Student: How can a binder grip a surface that mixes acidic side chains, which are costly to strip of water, with greasy ones? That is the problem at this largely helical site on a YCII-related domain-containing protein from Bacillota.

The target is: MKSPGKNSTPTSFRKASADMAQFIAFLTLSERMLAKKDWNDADETLVMEHFARLQRFAKQGKVIMAGRTQDDPPVGLVLFYAESLEDANDFIEDDPAVMGDVMRAVVRPYKVAVSNALLS

The starting nanobody, numbered sequentially like the target, is: QVQLQESGGGLVQPGGSLRLSCAASGSDFRINTMGWYRQDPGKGRELVALISSTGTTVYAGSVKGRFTISRDNAKNTVYLEMSSLKPEDTAVYYCNALNRLGGEVIEEFWGQGTQVTVSS

Co-folded model of the target and the binder:
């Protein structure tokens, strides 16, 4: 179990990221969500909380970018900082959409090689 | 193998309170989302509340402010404190646990359900 404790301190995320590595999460709809004709209120709640969480962590500097492909089915991509792969997996495990099995995720170490905005 | 045992359901008057408990037994119960769903006969199961191993919570809008989910990791037990109960809260409440590695579900477990009835 990993937790930032009672004092979730984002200070390390606001520094230049000399000690932080980058990770990318590929988020896909779970099998139960792909099989559904209509999403219920619970599924919608989890997705709304997922989006809100990504917004918070983007403001704090941990999430570098988040988006999704514009095809069917879509794949969500979240690029973020973490101290290790284990820490990156913990971050994704706490995502409401993952917690409620709306989305599944695979996390991989990543390196931004070229960007017009991400390295500014 | 994780086994889930719910308790705490029953009959209560509108405005009353109940506390549901769900004890998990078995090995490897360390990084799991736990929570509660509820179901009326002939309808799908709807989210009530989820809690991660780090204490992150998600609530359905219909119960936010009235229900509180909590977790005792040492006892492998999740609790649902229900207050200001309404007839609409009448349902079978199911404990749920997900064994995860990162964003991937390895196993999902459900309790047998406990009936909550809110009626004069």
């Amino acid at each position: 179990m990993k937790s930032p404790g009672k004092n979730s301190t984002p200070t390390s995320f606001r520094k230049a990221s000399a000690d932080m590595a980058q990770f990318i999460a590929f988020l896909t709809l779970s099998e139960r969500m792909l099989a559904k004709k209509d999403w219920n209120d619970a599924d919608e709640t989890l997705v709304m909380e997922h989006f809100a969480r990504l917004q918070r962590f983007a403001k704090q500097g941990k999430v570098i970018m988040a988006g999704r492909t514009q095809d069917d089915p879509p794949v969500g991509l979240v690029l973020f900082y973490a101290e290790s792969l284990e820490d990156a997996n913990d971050f994704i495990e706490d995502d409401p959409a993952v917690m409620g099995d709306v989305m599944r995720a695979v996390v991989r170490p990543y390196k931004v090689a070229v960007s017009n905005a991400l390295l500014s | 193998q994780v086994q889930l045992q719910e308790s705490g359901g029953g009959l209560v008057q509108p405005g009353g309170s109940l506390r549901l408990s769900c004890a998990a037994s078995g090995s490897d119960f360390r990084i799991n989302t736990m929570g509660w769903y509820r179901q009326d006969p002939g309808k799908g199961r709807e989210l009530v509340a989820l809690i991660s191993s780090t204490g992150t919570t998600v609530y359905a809008g219909s119960v936010k402010g009235r229900f509180t989910i909590s977790r005792d990791n040492a006892k492998n037990t999740v609790y649902l404190e229900m207050s200001s109960l309404k007839p609409e809260d009448t349902a079978v409440y199911y404990c749920n646990a997900l064994n995860r590695l990162g964003g991937e579900v390895i196993e999902e477990f459900w309790g047998q359900g406990t009936q909550v009835t809110v009626s004069s």

Tutor: Every structure and binding effect here comes from calculation, not experiment. Initially, the binder's T33, L50 and V58 lie against the target's M99, while its S52, T54 and T56 hydrogen-bond to the target's D94. Each mutant is built on, and compared with, the best design so far.

Student: Is the E104→F mutant predicted to bind less or more avidly?

Tutor: Far less avidly. In CDR3, E104 only grazes the target's A105 and V106, yet with phenylalanine no reliable pose emerges. Such faint contacts do not explain the loss.

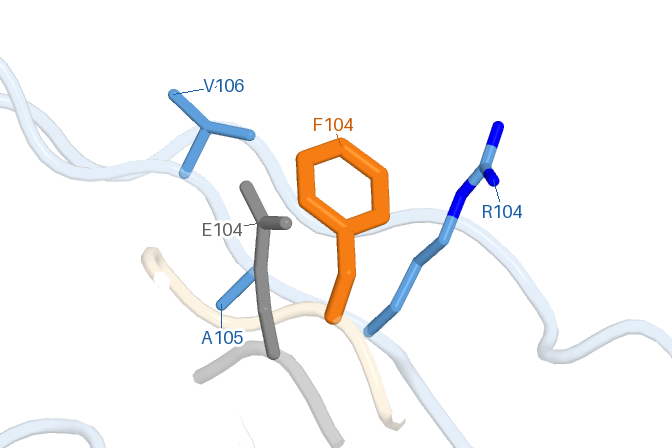
E104→F near the target's R104, A105 and V106, with the old side chain gray, the new one orange and target residues blue. Here and below, any dashes link polar atoms that lie close in one sampled model; the text goes by what most predictions agree on, which may be fewer bonds.

Student: Is L98→Y a stronger binder in the predictions?

Tutor: Yes, stronger, so it is kept. This CDR3 leucine hardly reaches the target's M99 and D101, whereas tyrosine rests against D101. A longer, polar-tipped side chain plausibly suits that acidic neighbor, although the binder's R100 loses its packing on M99.

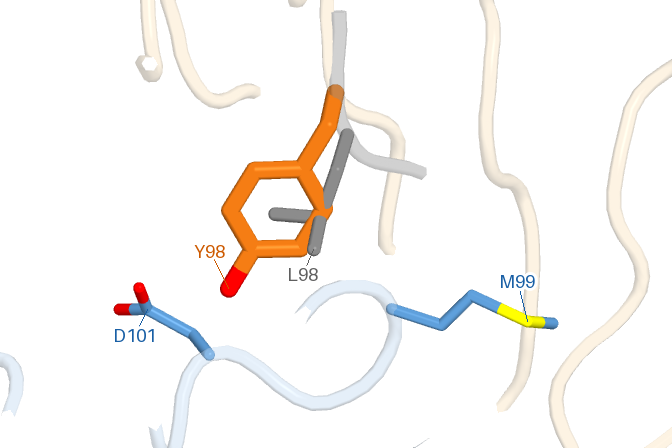
L98→Y with the target's M99 and D101.

Student: Would V58→W be expected to mature affinity?

Tutor: Yes, predicted affinity rises, and it joins Y98. Valine in CDR2 touches the target's L46 and P96. Tryptophan spreads over A42, T45 and L46 and hydrogen-bonds to E49. Its broad ring and NH seem well matched to a greasy helix face bordered by an acid.

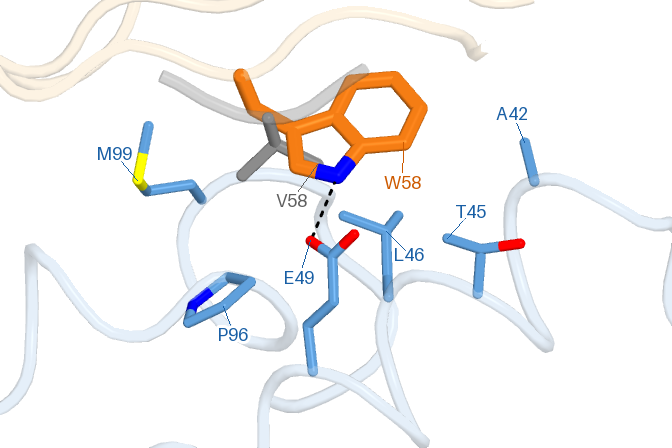
V58→W with the target's A42, T45, L46, E49, P96 and M99.

Student: Does I51→V leave modelled binding better or worse?

Tutor: Neither; it looks about equal, and I51 stays. Both side chains at this CDR2 position merely brush the target's M99, so trimming a carbon probably costs little.

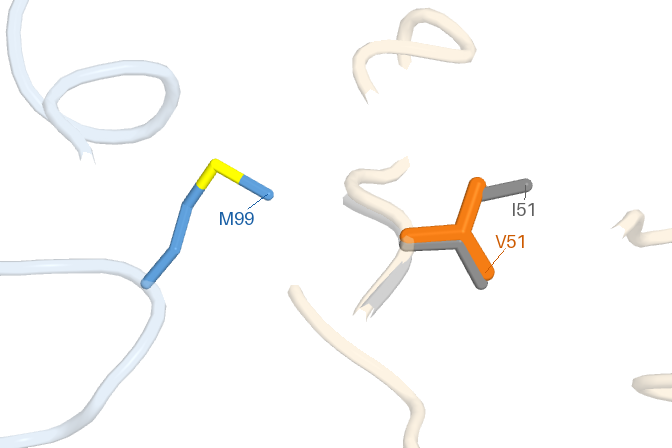
I51→V beside the target's M99.

Student: Might G102→L be expected to bind more poorly?

Tutor: Yes, poorer binding is expected. The CDR3 glycine skims the target's N89, while leucine skims A105 and V106 instead. The binder's R30 loses a salt bridge to the target's E93, and its E104 loses a backbone hydrogen bond to A105. The loop may need glycine's flexibility.

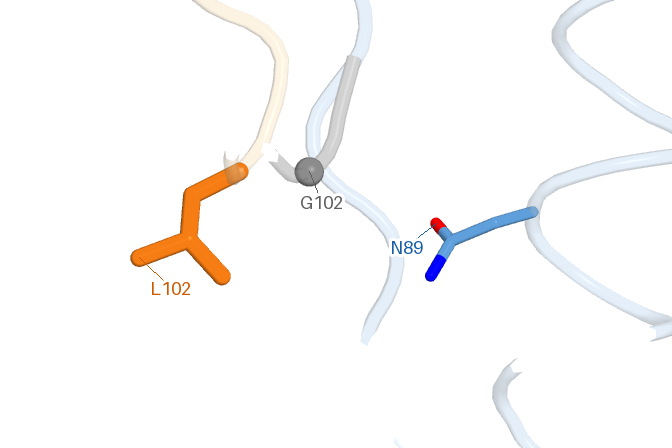
G102→L with the target's N89.

Student: Should T57→M bind less or more avidly?

Tutor: About equally avidly, by prediction, so it is not adopted. Threonine in CDR2 has only a glancing contact with the target's M99, and methionine finds no lasting partner. The binder's R100 regains a hydrogen bond to the M99 backbone, without evident benefit.

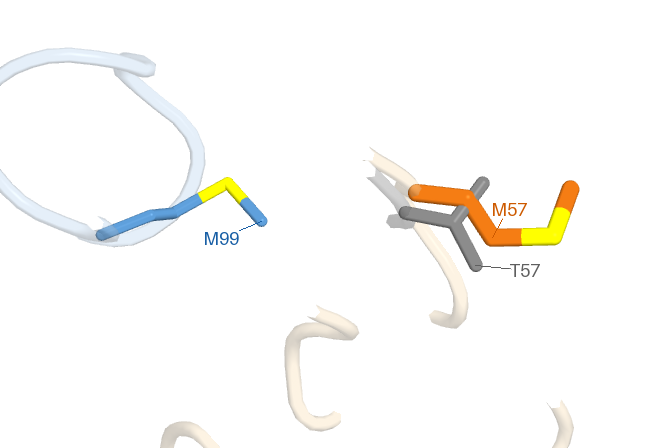
T57→M near the target's M99.

Student: Is T33→G computed to be a stronger binder?

Tutor: No, much weaker. Threonine in CDR1 sits against the target's M99, and glycine has no side chain to take its place. The binder's R30 also loses its bridge to E93, and Y98 its packing on D101. A gap and a looser loop could both contribute.

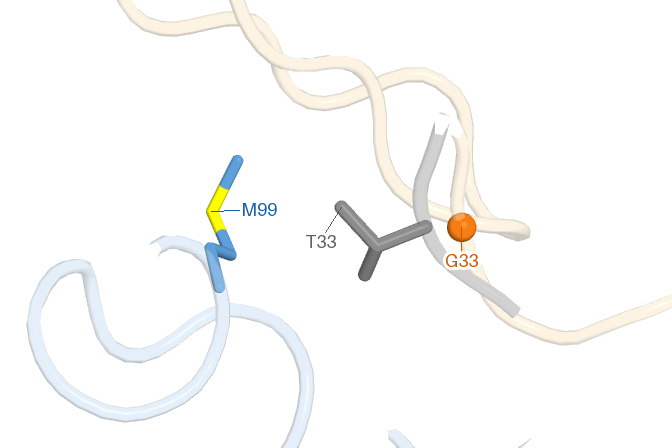
T33→G beside the target's M99.

Student: Would L50→H count as affinity-maturing?

Tutor: No, it erodes predicted affinity. The CDR2 leucine packs against the target's M99, whereas histidine hydrogen-bonds to that residue's backbone, and the pose shifts. New hydrogen bonds form elsewhere, but the binder's T33 and T56 come off M99, and R30 loses E93. Polar bonds seem a poor trade for covering methionine.

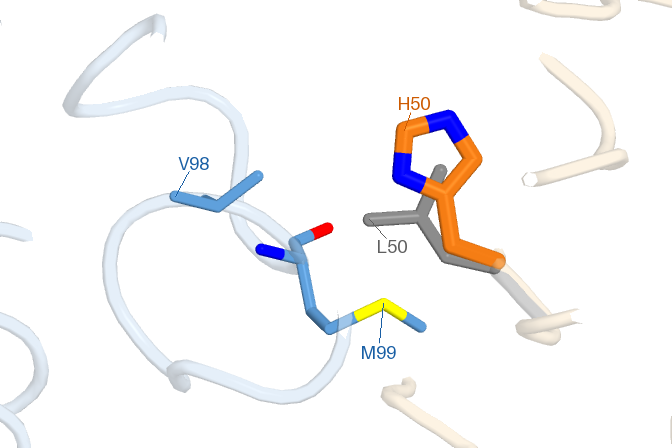
L50→H with the target's V98 and M99, the old binder laid onto the new pose.

Student: Is modelled binding better or worse with T54→Y?

Tutor: Neither, so T54 remains. This CDR2 threonine touches the target's D90 and hydrogen-bonds to D94. Tyrosine lies against both and moves the hydrogen bond to D90, apparently an even exchange between acidic partners.

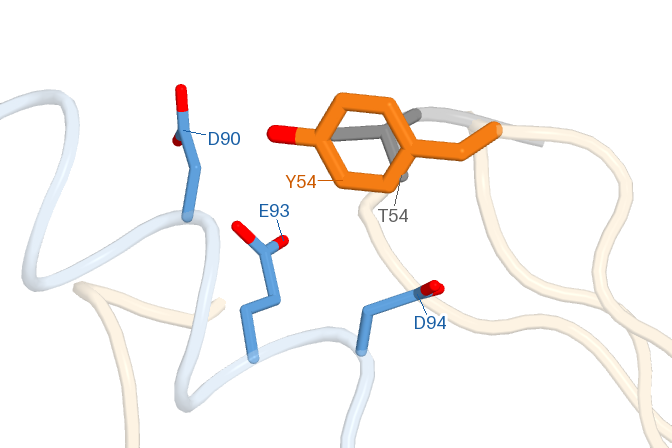
T54→Y with the target's D90, E93 and D94.

Student: Might R30→Y bind more poorly?

Tutor: No, predicted binding is similar, and R30 is retained. Arginine in CDR1 forms salt bridges with the target's D90 and E93, while tyrosine makes no persistent contact. Those bridges may be worth little overall, as often happens near solvent.

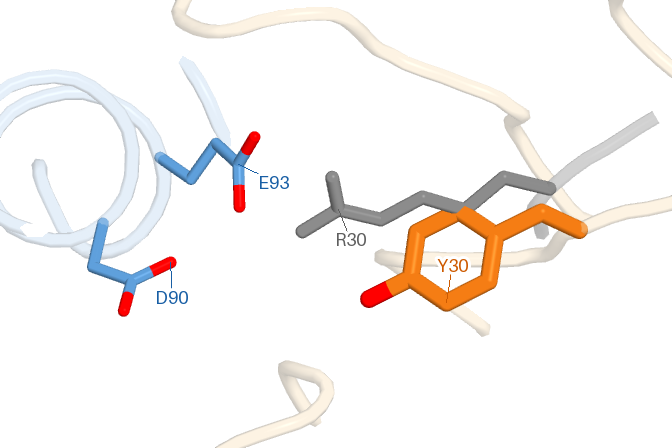
R30→Y with the target's D90 and E93.

Student: Does the T33→P mutant bind less or more avidly in the model?

Tutor: More avidly, and it is carried forward with Y98 and W58. Like threonine, proline presses on the target's M99. The binder's R100 leaves the target's V98 to pack and form a salt bridge with E93, while R30 gives up D90. Proline may stiffen CDR1 while preserving the contact that glycine removes.

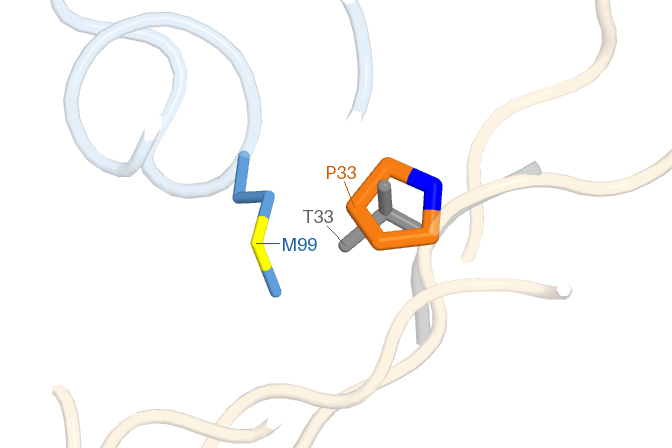
T33→P against the target's M99.

Student: Is I51→R predicted to be stronger?

Tutor: No, weaker. Arginine, like isoleucine, scarcely meets the target's M99. However, the binder's R100 swings from E93 back to V98, and T54 loses its packing on D90. Since valine is tolerated, a long charged side chain may disturb CDR2 indirectly.

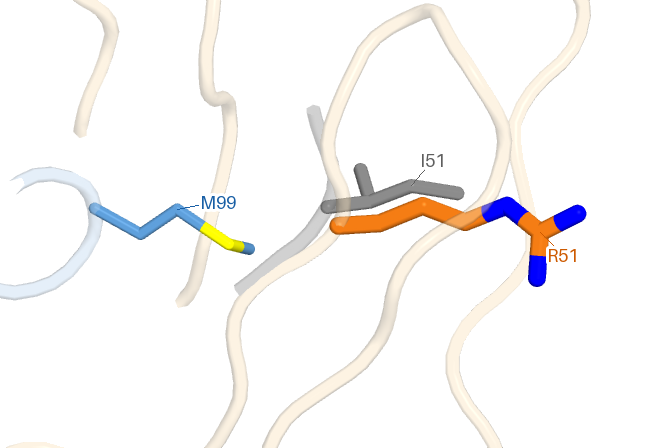
I51→R near the target's M99.

Student: Would N32→F be expected to mature affinity?

Tutor: No, predicted affinity falls sharply. Asparagine in CDR1 hydrogen-bonds to the target's E93, and phenylalanine holds no stable contact. The binder's P33 also slips off M99, and R100 leaves E93. The ring cannot supply that hydrogen bond, and its bulk may displace the loop.

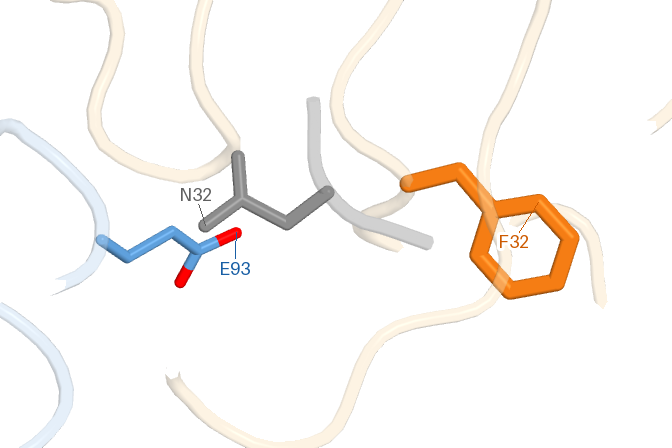
N32→F with the target's E93.

Student: Does N32→S leave computed binding better or worse?

Tutor: Worse, though less so than phenylalanine. Serine hardly touches the target's E93, and the binder's R100 again loses its salt bridge there. Polarity alone seems insufficient without asparagine's reach.

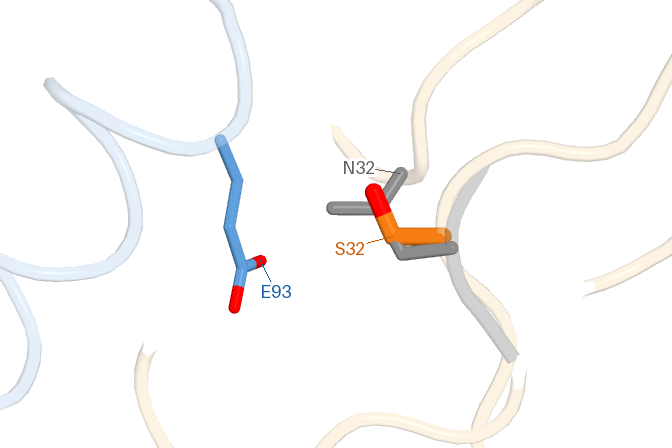
N32→S with the target's E93.

Student: Might R100→D be expected to bind more poorly?

Tutor: Yes, far poorer binding is expected. The CDR3 arginine lies along the target's E93 and pairs with its charge. With aspartate the binder adopts a different pose, in which that residue touches the target's M48. Repulsion from the acidic patch is a likely cause.

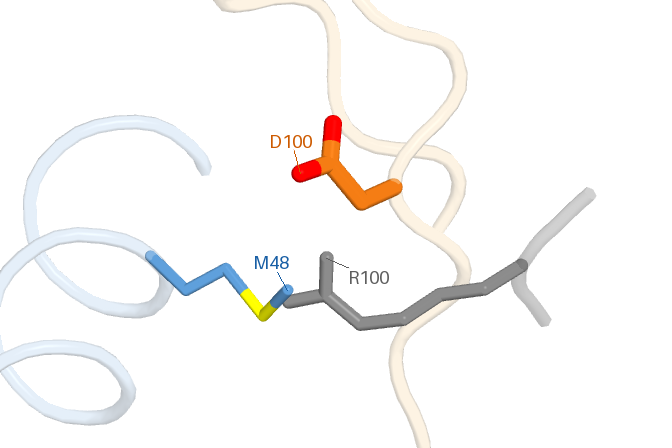
R100→D with the target's M48, the old binder laid onto the new pose.

Student: Should R30→G bind less or more avidly?

Tutor: Far less avidly, by prediction. The salt bridge to the target's E93 disappears, and glycine makes no lasting contact. Tyrosine loses that bridge harmlessly, albeit before P33 is present, so charge alone is a doubtful explanation. Glycine may leave CDR1 too flexible.

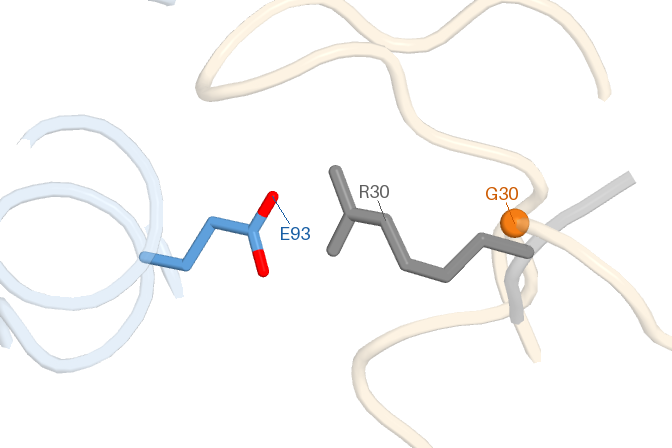
R30→G with the target's E93.

Student: Which design is best overall?

Tutor: The one carrying T33→P + V58→W + L98→Y. It is predicted to bind far better than the starting nanobody, with a confidently modelled interface.

Its sequence is: QVQLQESGGGLVQPGGSLRLSCAASGSDFRINPMGWYRQDPGKGRELVALISSTGTTWYAGSVKGRFTISRDNAKNTVYLEMSSLKPEDTAVYYCNAYNRLGGEVIEEFWGQGTQVTVSS

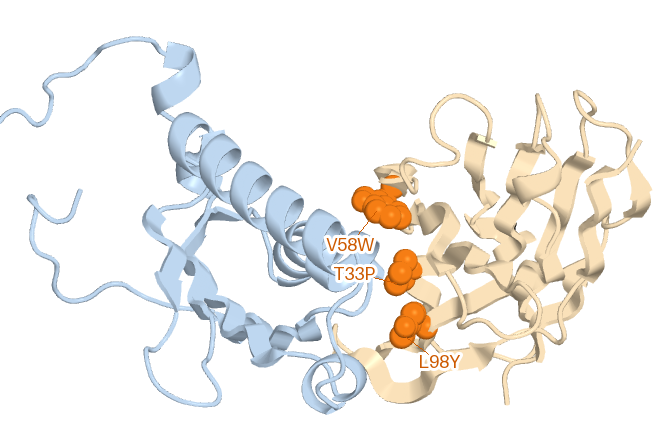
The final complex, with the target pale blue, the binder pale orange and side chains that differ from the start as orange spheres.

Student: What does this target want from a binder?

Tutor: The predictions favor compact nonpolar cover for the target's M99, from the binder's P33 and L50. They favor a broad aromatic hydrogen-bond donor at binder position 58, facing L46 and E49, and tyrosine at 98, facing D101. Among the target's other acids, E93 is best served by the binder's N32 and positively charged R100, while D94 takes hydrogen bonds from the hydroxyls of S52, T54 and T56, though tyrosine does about as well at 54.

On the binder, they disfavor glycine at 30 or 33, histidine at 50, arginine at 51, a shorter or bulky nonpolar residue at 32, and negative charge at 100. They also favor keeping G102 and E104, where larger greasy side chains fare worse even though the originals have little direct contact to lose.